# Reading a nanobody interface on RsmD

The target was the 16S rRNA (guanine(966)-N(2))-methyltransferase RsmD: MRIIAGKHRGTQLADVGKGDTEAHLRPTSDRVRESLFSMLTHHNVINGARVLDLFAGTGALGLEALSRGAREVVFIENGRVGQKLITENIKKLRVEGETTLMRSDATALGDWIAAPFDLVFLDPPYGKGMGQAALIKARAGGWLTPSAMIVCEENAPLDPPPGFTREDKRKYGDTWITLLTPA

The starting binder was a nanobody (VHH): QVQLVESGGGSVQAGGSLRLSCAASGSITNFVAMGWYRQAPGKQRELVAAILKGDMTYYADFVKGRFTISRDNAKNTVYLQMNSLKPEDTAVYYCKALEVDIDSGDEEYYYWGQGTQVTVSS

The predicted pose of the binder on its target:
């Protein structure tokens, strides 16, 4: 997979091989990523954003946002394969000064102690309620601005947990994208 | 396990400067973030500045331009250089750190210092 647009356009990202079994590491297709980021550009939510990538995997979503003008990205990834891929991709793009990898469980986040995030990617393992669990923790821990846009990728539209409102849902092939905001 | 000790507080005239230090009793290389909070009497504790492992910094709107956060990993210390101090900066300043312990299964640990008083006279 590669960065589609922005200052890192065309850079090939490291990703998982066919035999890797971590479900959240499966790459979003170039077509789905292109459609997603076209939509986010229309909402004018990328430029200058502080991005949180909660189930970061390879880091592709956060890095695409960074390439398109996001200010910074914090990646949450507790899997060793994902952590290695994110580190490699940060080096490839030379964005060490704009990124932080946090080796944590997104469903068990504690308090955040820096600036809150205004664009949040949520790509949990499908069908396990982990997305809702992560959002509850992120809200309780002060990770989200009041106007944060949360972008969820799953195999069905995400039912919002308490404290969130679904703004939109769209289907791209077999993938659902749900947009949420804090209530 | 890790202890944070603040120093450098005191009394200063408006327009003056102070440099706060937060010394950790152990290595800060695994700290994801360190930051400074303040609490004035009768007010809630509020974030002043933070620095992430990748050297990204954050400043609250009320202090931007006057304060600089930095760290020295060799000394396990984070600093807050405070310039152009105003009476409204009078507060107890606390250091906070977030550590993720890779060896213990990615557990998050939070540390607070005991605070250092800053008093700015008009």
């Amino acid at each position: 997979m590669r960065i589609i647009a922005g200052k890192h356009r065309g850079t090939q990202l490291a990703d998982v091989g066919k035999g890797d079994t971590e479900a959240h590491l499966r790459p979003t297709s170039d077509r789905v990523r292109e459609s997603l980021f076209s939509m986010l550009t229309h909402h004018n939510v990328i430029n200058g954003a502080r991005v949180l990538d909660l189930f970061a995997g390879t880091g592709a979503l956060g890095l695409e946002a960074l390439s398109r003008g996001a200010r910074e990205v914090v990646f949450i990834e507790n899997g060793r394969v994902g952590q290695k891929l994110i580190t490699e991709n940060i080096k490839k793009l030379r964005v060490e000064g704009e990124t932080t990898l946090m080796r944590s469980d997104a469903t068990a986040l504690g308090d955040w102690i820096a600036a809150p995030f205004d664009l949040v990617f949520l790509d949990p393992p499908y069908g396990k309620g982990m997305g809702q669990a992560a959002l509850i923790k992120a809200r309780a821990g002060g990770w989200l601005t009041p106007s944060a846009m949360i972008v969820c990728e799953e195999n069905a539209p995400l039912d919002p947990p308490p404290g969130f409102t679904r703004e939109d849902k769209r289907k791209y092939g077999d993938t659902w994208i749900t947009l949420l905001t804090p209530a | 396990q890790v202890q944070l000790v603040e120093s450098g507080g005191g009394s200063v005239q408006a327009g003056g400067s102070l440099r706060l230090s937060c010394a950790a009793s152990g290595s800060i290389t695994n700290f994801v973030a360190m930051g400074w909070y303040r609490q004035a009497p009768g007010k809630q504790r509020e974030l002043v500045a933070a620095i992430l492992k990748g050297d990204m910094t954050y400043y609250a709107d009320f202090v931007k331009g006057r304060f600089t956060i930095s760290r020295d990993n060799a000394k396990n210390t984070v600093y807050l250089q405070m310039n152009s101090l105003k009476p409204e900066d009078t507060a107890v300043y606390y250091c906070k750190a977030l550590e993720v312990d890779i060896d213990s299964g990615d557990e998050e640990y939070y540390y607070w210092g005991q605070g250092t008083q800053v008093t700015v006279s008009s």

The site combined target strand residues, including Arg50, Glu72, Thr100, Met102 and Arg103, with loops around Gly97 and from Ala108 to Ala115. Numbering is sequential along each chain, without an antibody scheme. All structures and binding effects here were computed, not measured.

Each trial changed the nanobody and was compared with the parent sequence, the best design up to that point. The first parent had no reliably modelled position on the target.

## 1. Tyr58 to Met, Tyr110 to Arg

Changing Tyr58 to Met in CDR2 and Tyr110 to Arg in CDR3 reduced predicted binding. Both aromatic rings gave way to flexible chains, but neither design docked reliably, so contacts could not explain the result. The pair was dropped.

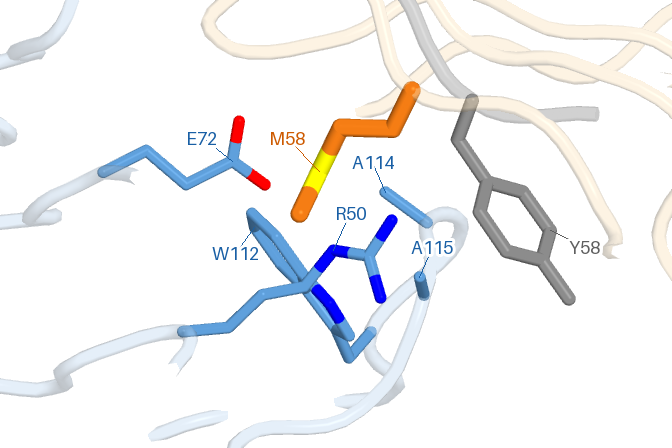
Tyr58 to Met near target Arg50, Glu72 and Ala114, with the old side chain gray, the new one orange and target residues blue. Throughout, dashed lines are the polar contacts of just the one model drawn; a bond that most other predictions lack is treated as absent in the text.

## 2. Tyr110 to Met

With Tyr110 to Met alone, computed binding went down. There was again no dependable pose to interpret, and the tyrosine stayed.

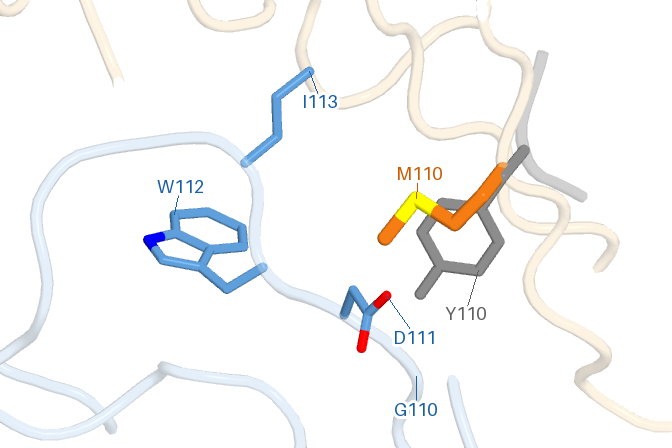
Tyr110 to Met beside target Gly110, Asp111, Trp112 and Ile113.

## 3. Leu98 to Asn

Predicted affinity decreased with Leu98 to Asn in CDR3. A hydrophobic side chain became a polar amide, but its contacts were uncertain both before and after. Leucine was retained.

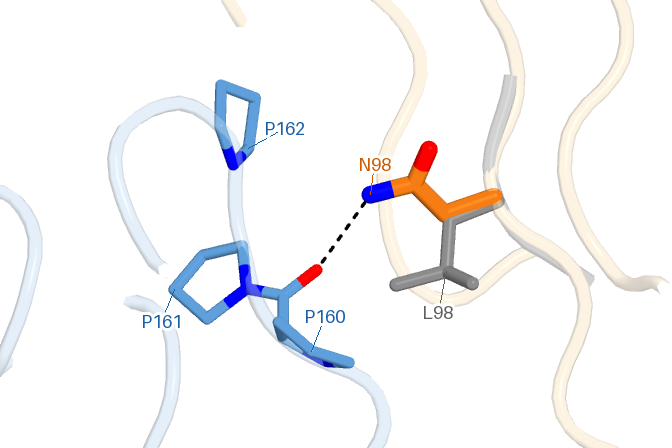
Leu98 to Asn near target Pro160, Pro161 and Pro162, with the old binder laid onto the new pose.

## 4. Asp106 to Gly

Asp106 to Gly in CDR3 greatly improved predicted binding. The nanobody now took up a well-defined pose, in which Gly106 only grazed target Arg103 and Ser104. Such light contact hardly explains the gain. Glycine allows backbone angles that other residues resist, so it may have let the loop settle against the target, and shedding a negative charge may also have helped. This variant became the parent sequence.

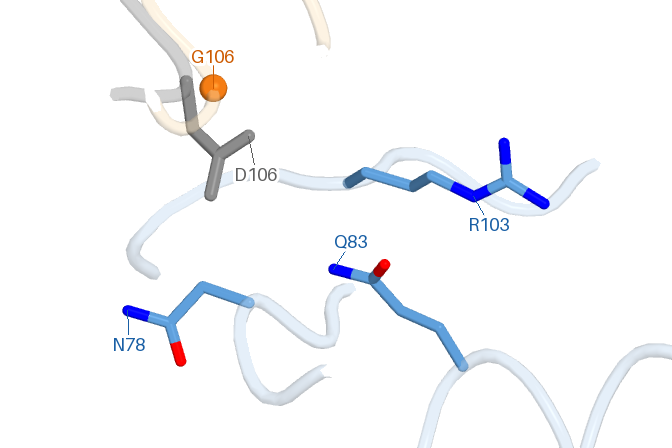
Asp106 to Gly with target Asn78, Gln83 and Arg103.

## 5. Gly106 to Pro, Glu108 to Ala

Computed binding went down sharply when Gly106 to Pro was combined with Glu108 to Ala in CDR3, and the pose became uncertain. In the parent, Glu108 lay against target Met102 and Leu109 and hydrogen-bonded to the backbone of target Gly110. Alanine has neither that reach nor a polar tip, while proline restricts the backbone. Either could have been responsible, and both were discarded.

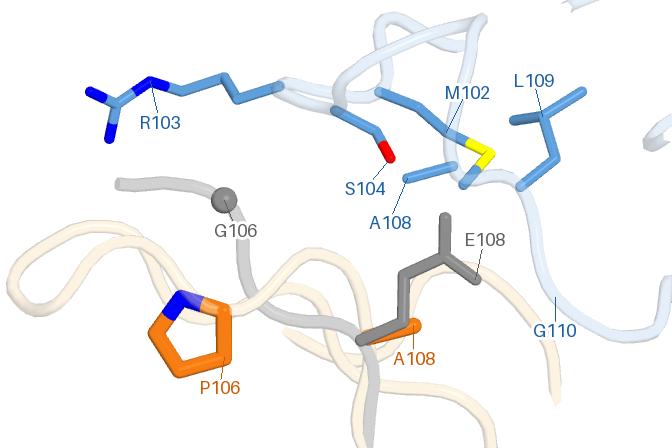
Gly106 to Pro and Glu108 to Ala near target Met102, Arg103, Ser104 and Gly110.

## 6. Leu52 to Val, Ala97 to Gly

Leu52 to Val in CDR2, together with Ala97 to Gly in CDR3, left predicted binding essentially unchanged. Valine kept leucine's contact with target Trp112 and added target Thr100, while Gly97 brushed target Ile113 as alanine had.

Elsewhere, the backbone of binder Lys53 gained a hydrogen bond to target Thr100, binder Met56 exchanged target Arg71 for Thr99, and binder Leu98 lost target Met102. These gains and losses may have cancelled. The parent sequence was kept.

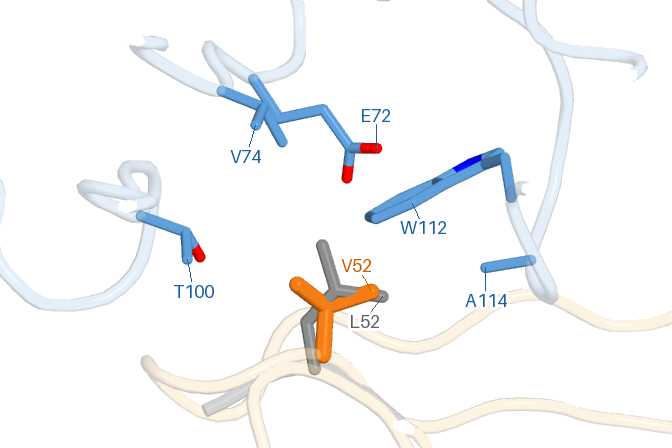
Leu52 to Val among target Thr100, Trp112 and Ala114.

## 7. Ala50 to Pro

Ala50 to Pro in CDR2 caused a large decrease in predicted affinity. Alanine had rested against target Ala114, whereas the variant could not be placed reliably. Proline lacks a backbone NH and fits poorly into strands, so it may have distorted this part of the nanobody. Alanine stayed.

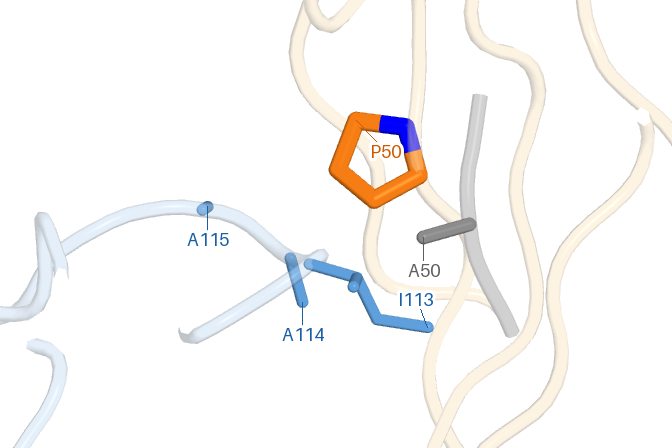
Ala50 to Pro facing target Ile113, Ala114 and Ala115.

## 8. Thr29 to Ser

Predicted binding was about the same after Thr29 to Ser in CDR1. Neither residue made lasting contact with the target, which probably explains why losing a methyl group mattered so little. The substitution was not carried forward.

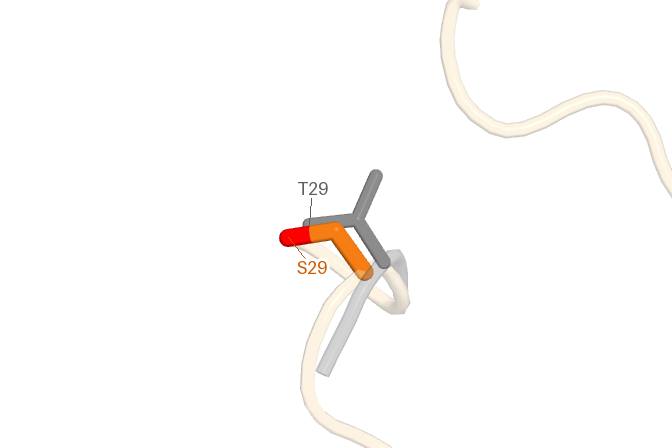
Thr29 to Ser, with no target residue close enough to draw.

## 9. Val32 to Leu, Leu98 to Ile

Pairing Val32 to Leu in CDR1 with Leu98 to Ile in CDR3 strongly reduced predicted binding. Both original residues sat on target Met102 and Trp112, and Leu98 also reached target Ile113. The variant had no settled pose. Both substitutions preserved hydrophobicity, suggesting that size or branching mattered on this patch, though their effects could not be separated. Neither was kept.

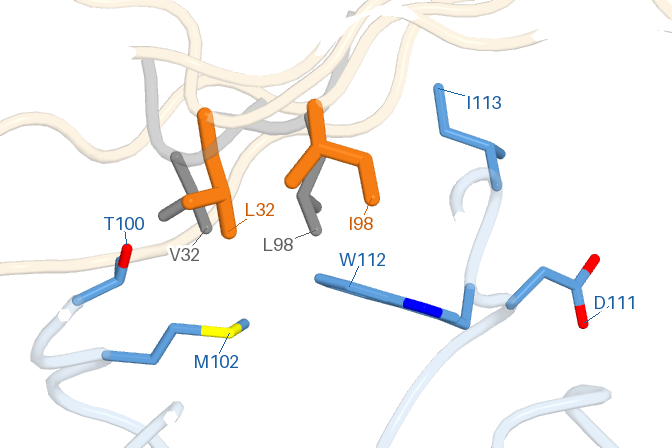
Val32 to Leu and Leu98 to Ile around target Met102, Trp112 and Ile113.

## 10. Tyr58 to Arg

With Tyr58 to Arg, computed binding went down steeply. Tyrosine had lain against target Ala115, but the arginine variant lacked a clear pose. A long, charged chain may be a poor stand-in for a flat ring here, so tyrosine remained.

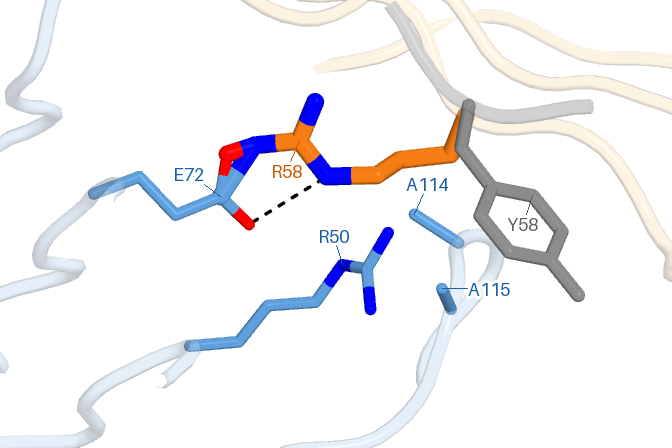
Tyr58 to Arg near target Arg50, Glu72 and Ala115.

## 11. Leu98 to Phe

Predicted affinity decreased markedly with Leu98 to Phe. Leucine's fit against target Met102, Trp112 and Ile113 gave way to uncertain docking. The rigid ring may have been too bulky. Taken with the asparagine and isoleucine variants, this suggested a preference for leucine's particular shape, and leucine was retained.

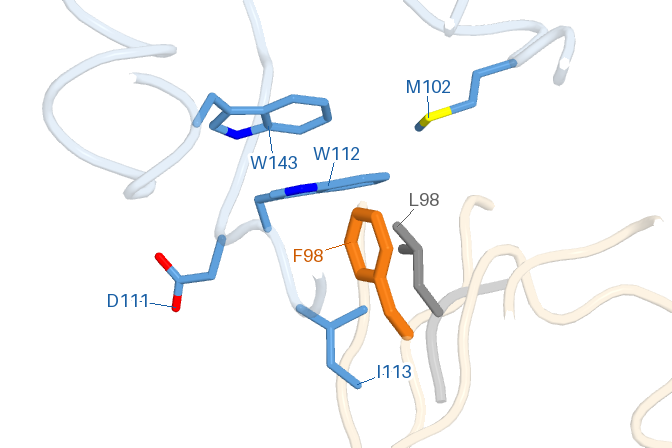
Leu98 to Phe beside target Met102, Trp112 and Ile113.

## 12. Tyr58 to Leu

Tyr58 to Leu greatly reduced predicted binding and was rejected. The parent's contact with target Ala115 had no reliable counterpart in the variant. Leucine is hydrophobic but offers neither a flat face nor a polar group, so hydrophobicity alone appeared insufficient here.

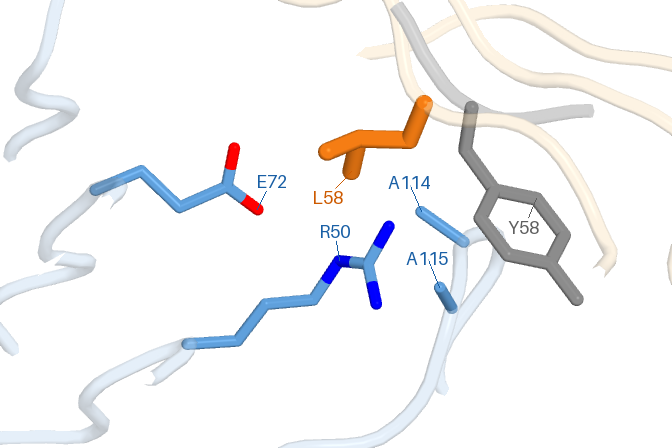
Tyr58 to Leu near target Glu72, Ala114 and Ala115.

## 13. Gly54 to Ile

After Gly54 to Ile in CDR2, computed binding went down by a wide margin. Glycine had skimmed target Glu96, Gly97, Thr99 and Thr100, and the variant no longer docked clearly. A bulky, branched side chain may have crowded this close approach or strained the CDR2 turn. The parent was unchanged.

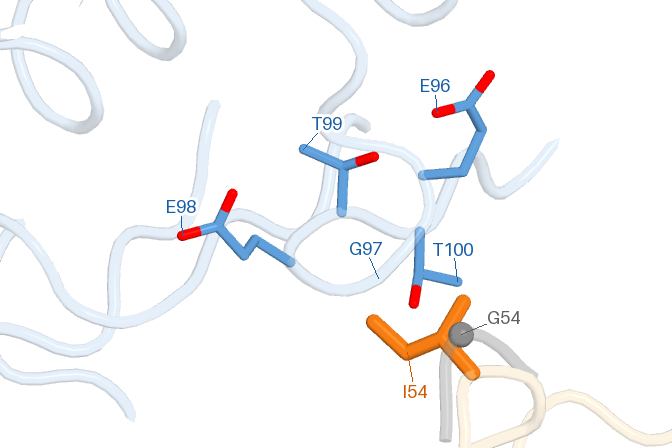
Gly54 to Ile beside the target stretch from Glu96 to Thr100.

## 14. Ala33 to Ile, Tyr58 to Leu

Ala33 to Ile in CDR1 plus Tyr58 to Leu produced a large decrease in predicted affinity. In the parent, Ala33 met target Ile113 and Tyr58 met target Ala115, but the variant's position was unresolved. Tyr58 to Leu had already done similar harm alone, so little could be inferred about Ile33. Both were set aside.

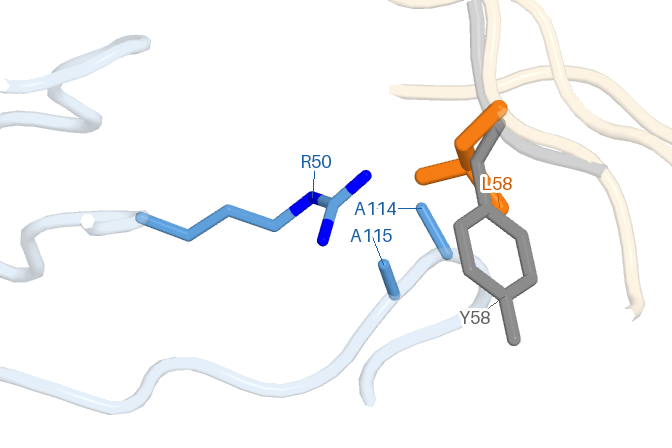
Tyr58 to Leu near target Arg50, Ala114 and Ala115, with the variant laid onto the earlier design's pose.

## 15. Glu108 to Gln

Predicted affinity increased substantially with Glu108 to Gln. Glutamine preserved the packing on target Met102 and Leu109 and the hydrogen bond to the target Gly110 backbone, and added one to the backbone of target Ala108. Binder Leu98 meanwhile lost touch with target Met102.

Glutamate's carboxylate normally only accepts hydrogen bonds, whereas glutamine's amide can also donate them. A neutral group of the same reach probably suited this exposed backbone and its hydrophobic neighbours better. The variant became the parent sequence.

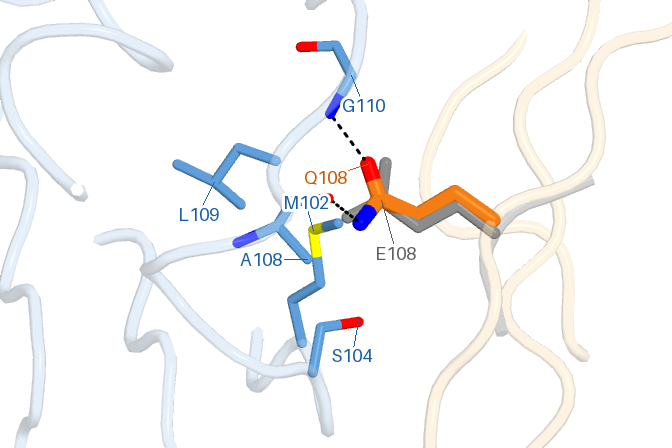
Glu108 to Gln against target Met102, Ala108, Leu109 and Gly110.

## 16. Gly54 to Ser, Tyr58 to His

Combining Gly54 to Ser with Tyr58 to His in CDR2 improved predicted binding. Glycine's glancing contacts along target Glu96 to Thr100 became firmer packing of serine on target Gly97. Where tyrosine had packed on target Ala115, histidine also engaged target Arg50, Glu72 and Ala114, hydrogen-bonding to Glu72 and the Ala115 backbone.

Histidine keeps a flat ring, unlike methionine, arginine or leucine, and its nitrogens may have suited these polar partners. Serine was presumably small enough to fit where isoleucine was not. Neither was tested alone, so the gain belonged to the pair. It came despite binder Lys53 now lying near the like-charged target Arg103. Both substitutions were kept.

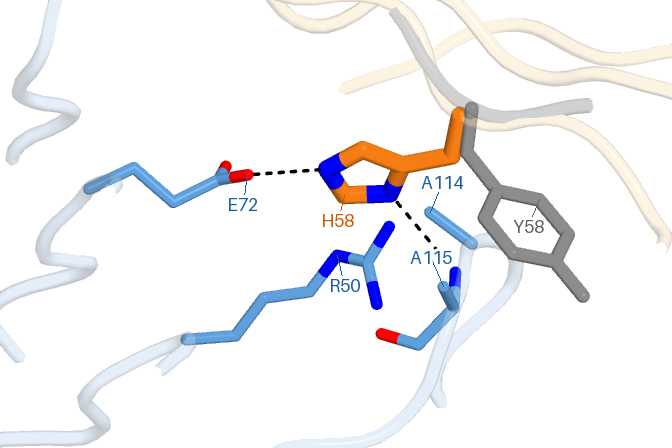
Tyr58 to His with target Arg50, Glu72, Ala114 and Ala115.

## The resulting design

The best design came from trial 16 and carried Gly54 to Ser, Tyr58 to His, Asp106 to Gly and Glu108 to Gln. Its predicted binding was greatly improved over the start, with a confidently modelled interface.

Final sequence: QVQLVESGGGSVQAGGSLRLSCAASGSITNFVAMGWYRQAPGKQRELVAAILKSDMTHYADFVKGRFTISRDNAKNTVYLQMNSLKPEDTAVYYCKALEVDIDSGGEQYYYWGQGTQVTVSS

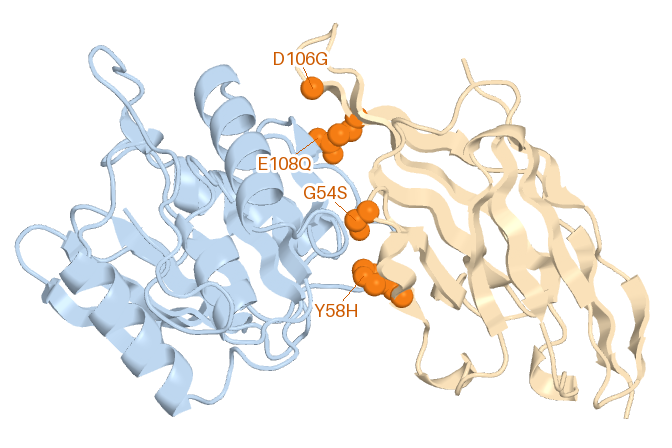
The whole final complex, with the target pale blue, the binder pale orange and side chains that differ from the start as orange spheres.

## What this target wants from a binder

The predictions favored close-fitting hydrophobic side chains over target Met102 and Trp112 to Ala114, supplied by binder Val32, Ala33, Ala50, Leu52, Leu98 and Val100, with framework Leu47. Binder Tyr37 and Tyr110 packed on target Ile113 and hydrogen-bonded to the target backbone at Ile113 and Asp111, respectively.

Around this core, the models favored glycine at binder position 106, whose backbone ultimately hydrogen-bonded to target Ser104, and a neutral amide at 108. In CDR2 they favored a small residue at 54 paired with a polar ring at 58, facing target Glu72 and Ala115.

The predictions argued against acidic residues at binder positions 106 and 108, proline at 50, bulk at 54, non-aromatic chains at 58 and replacing Leu98 with asparagine or phenylalanine.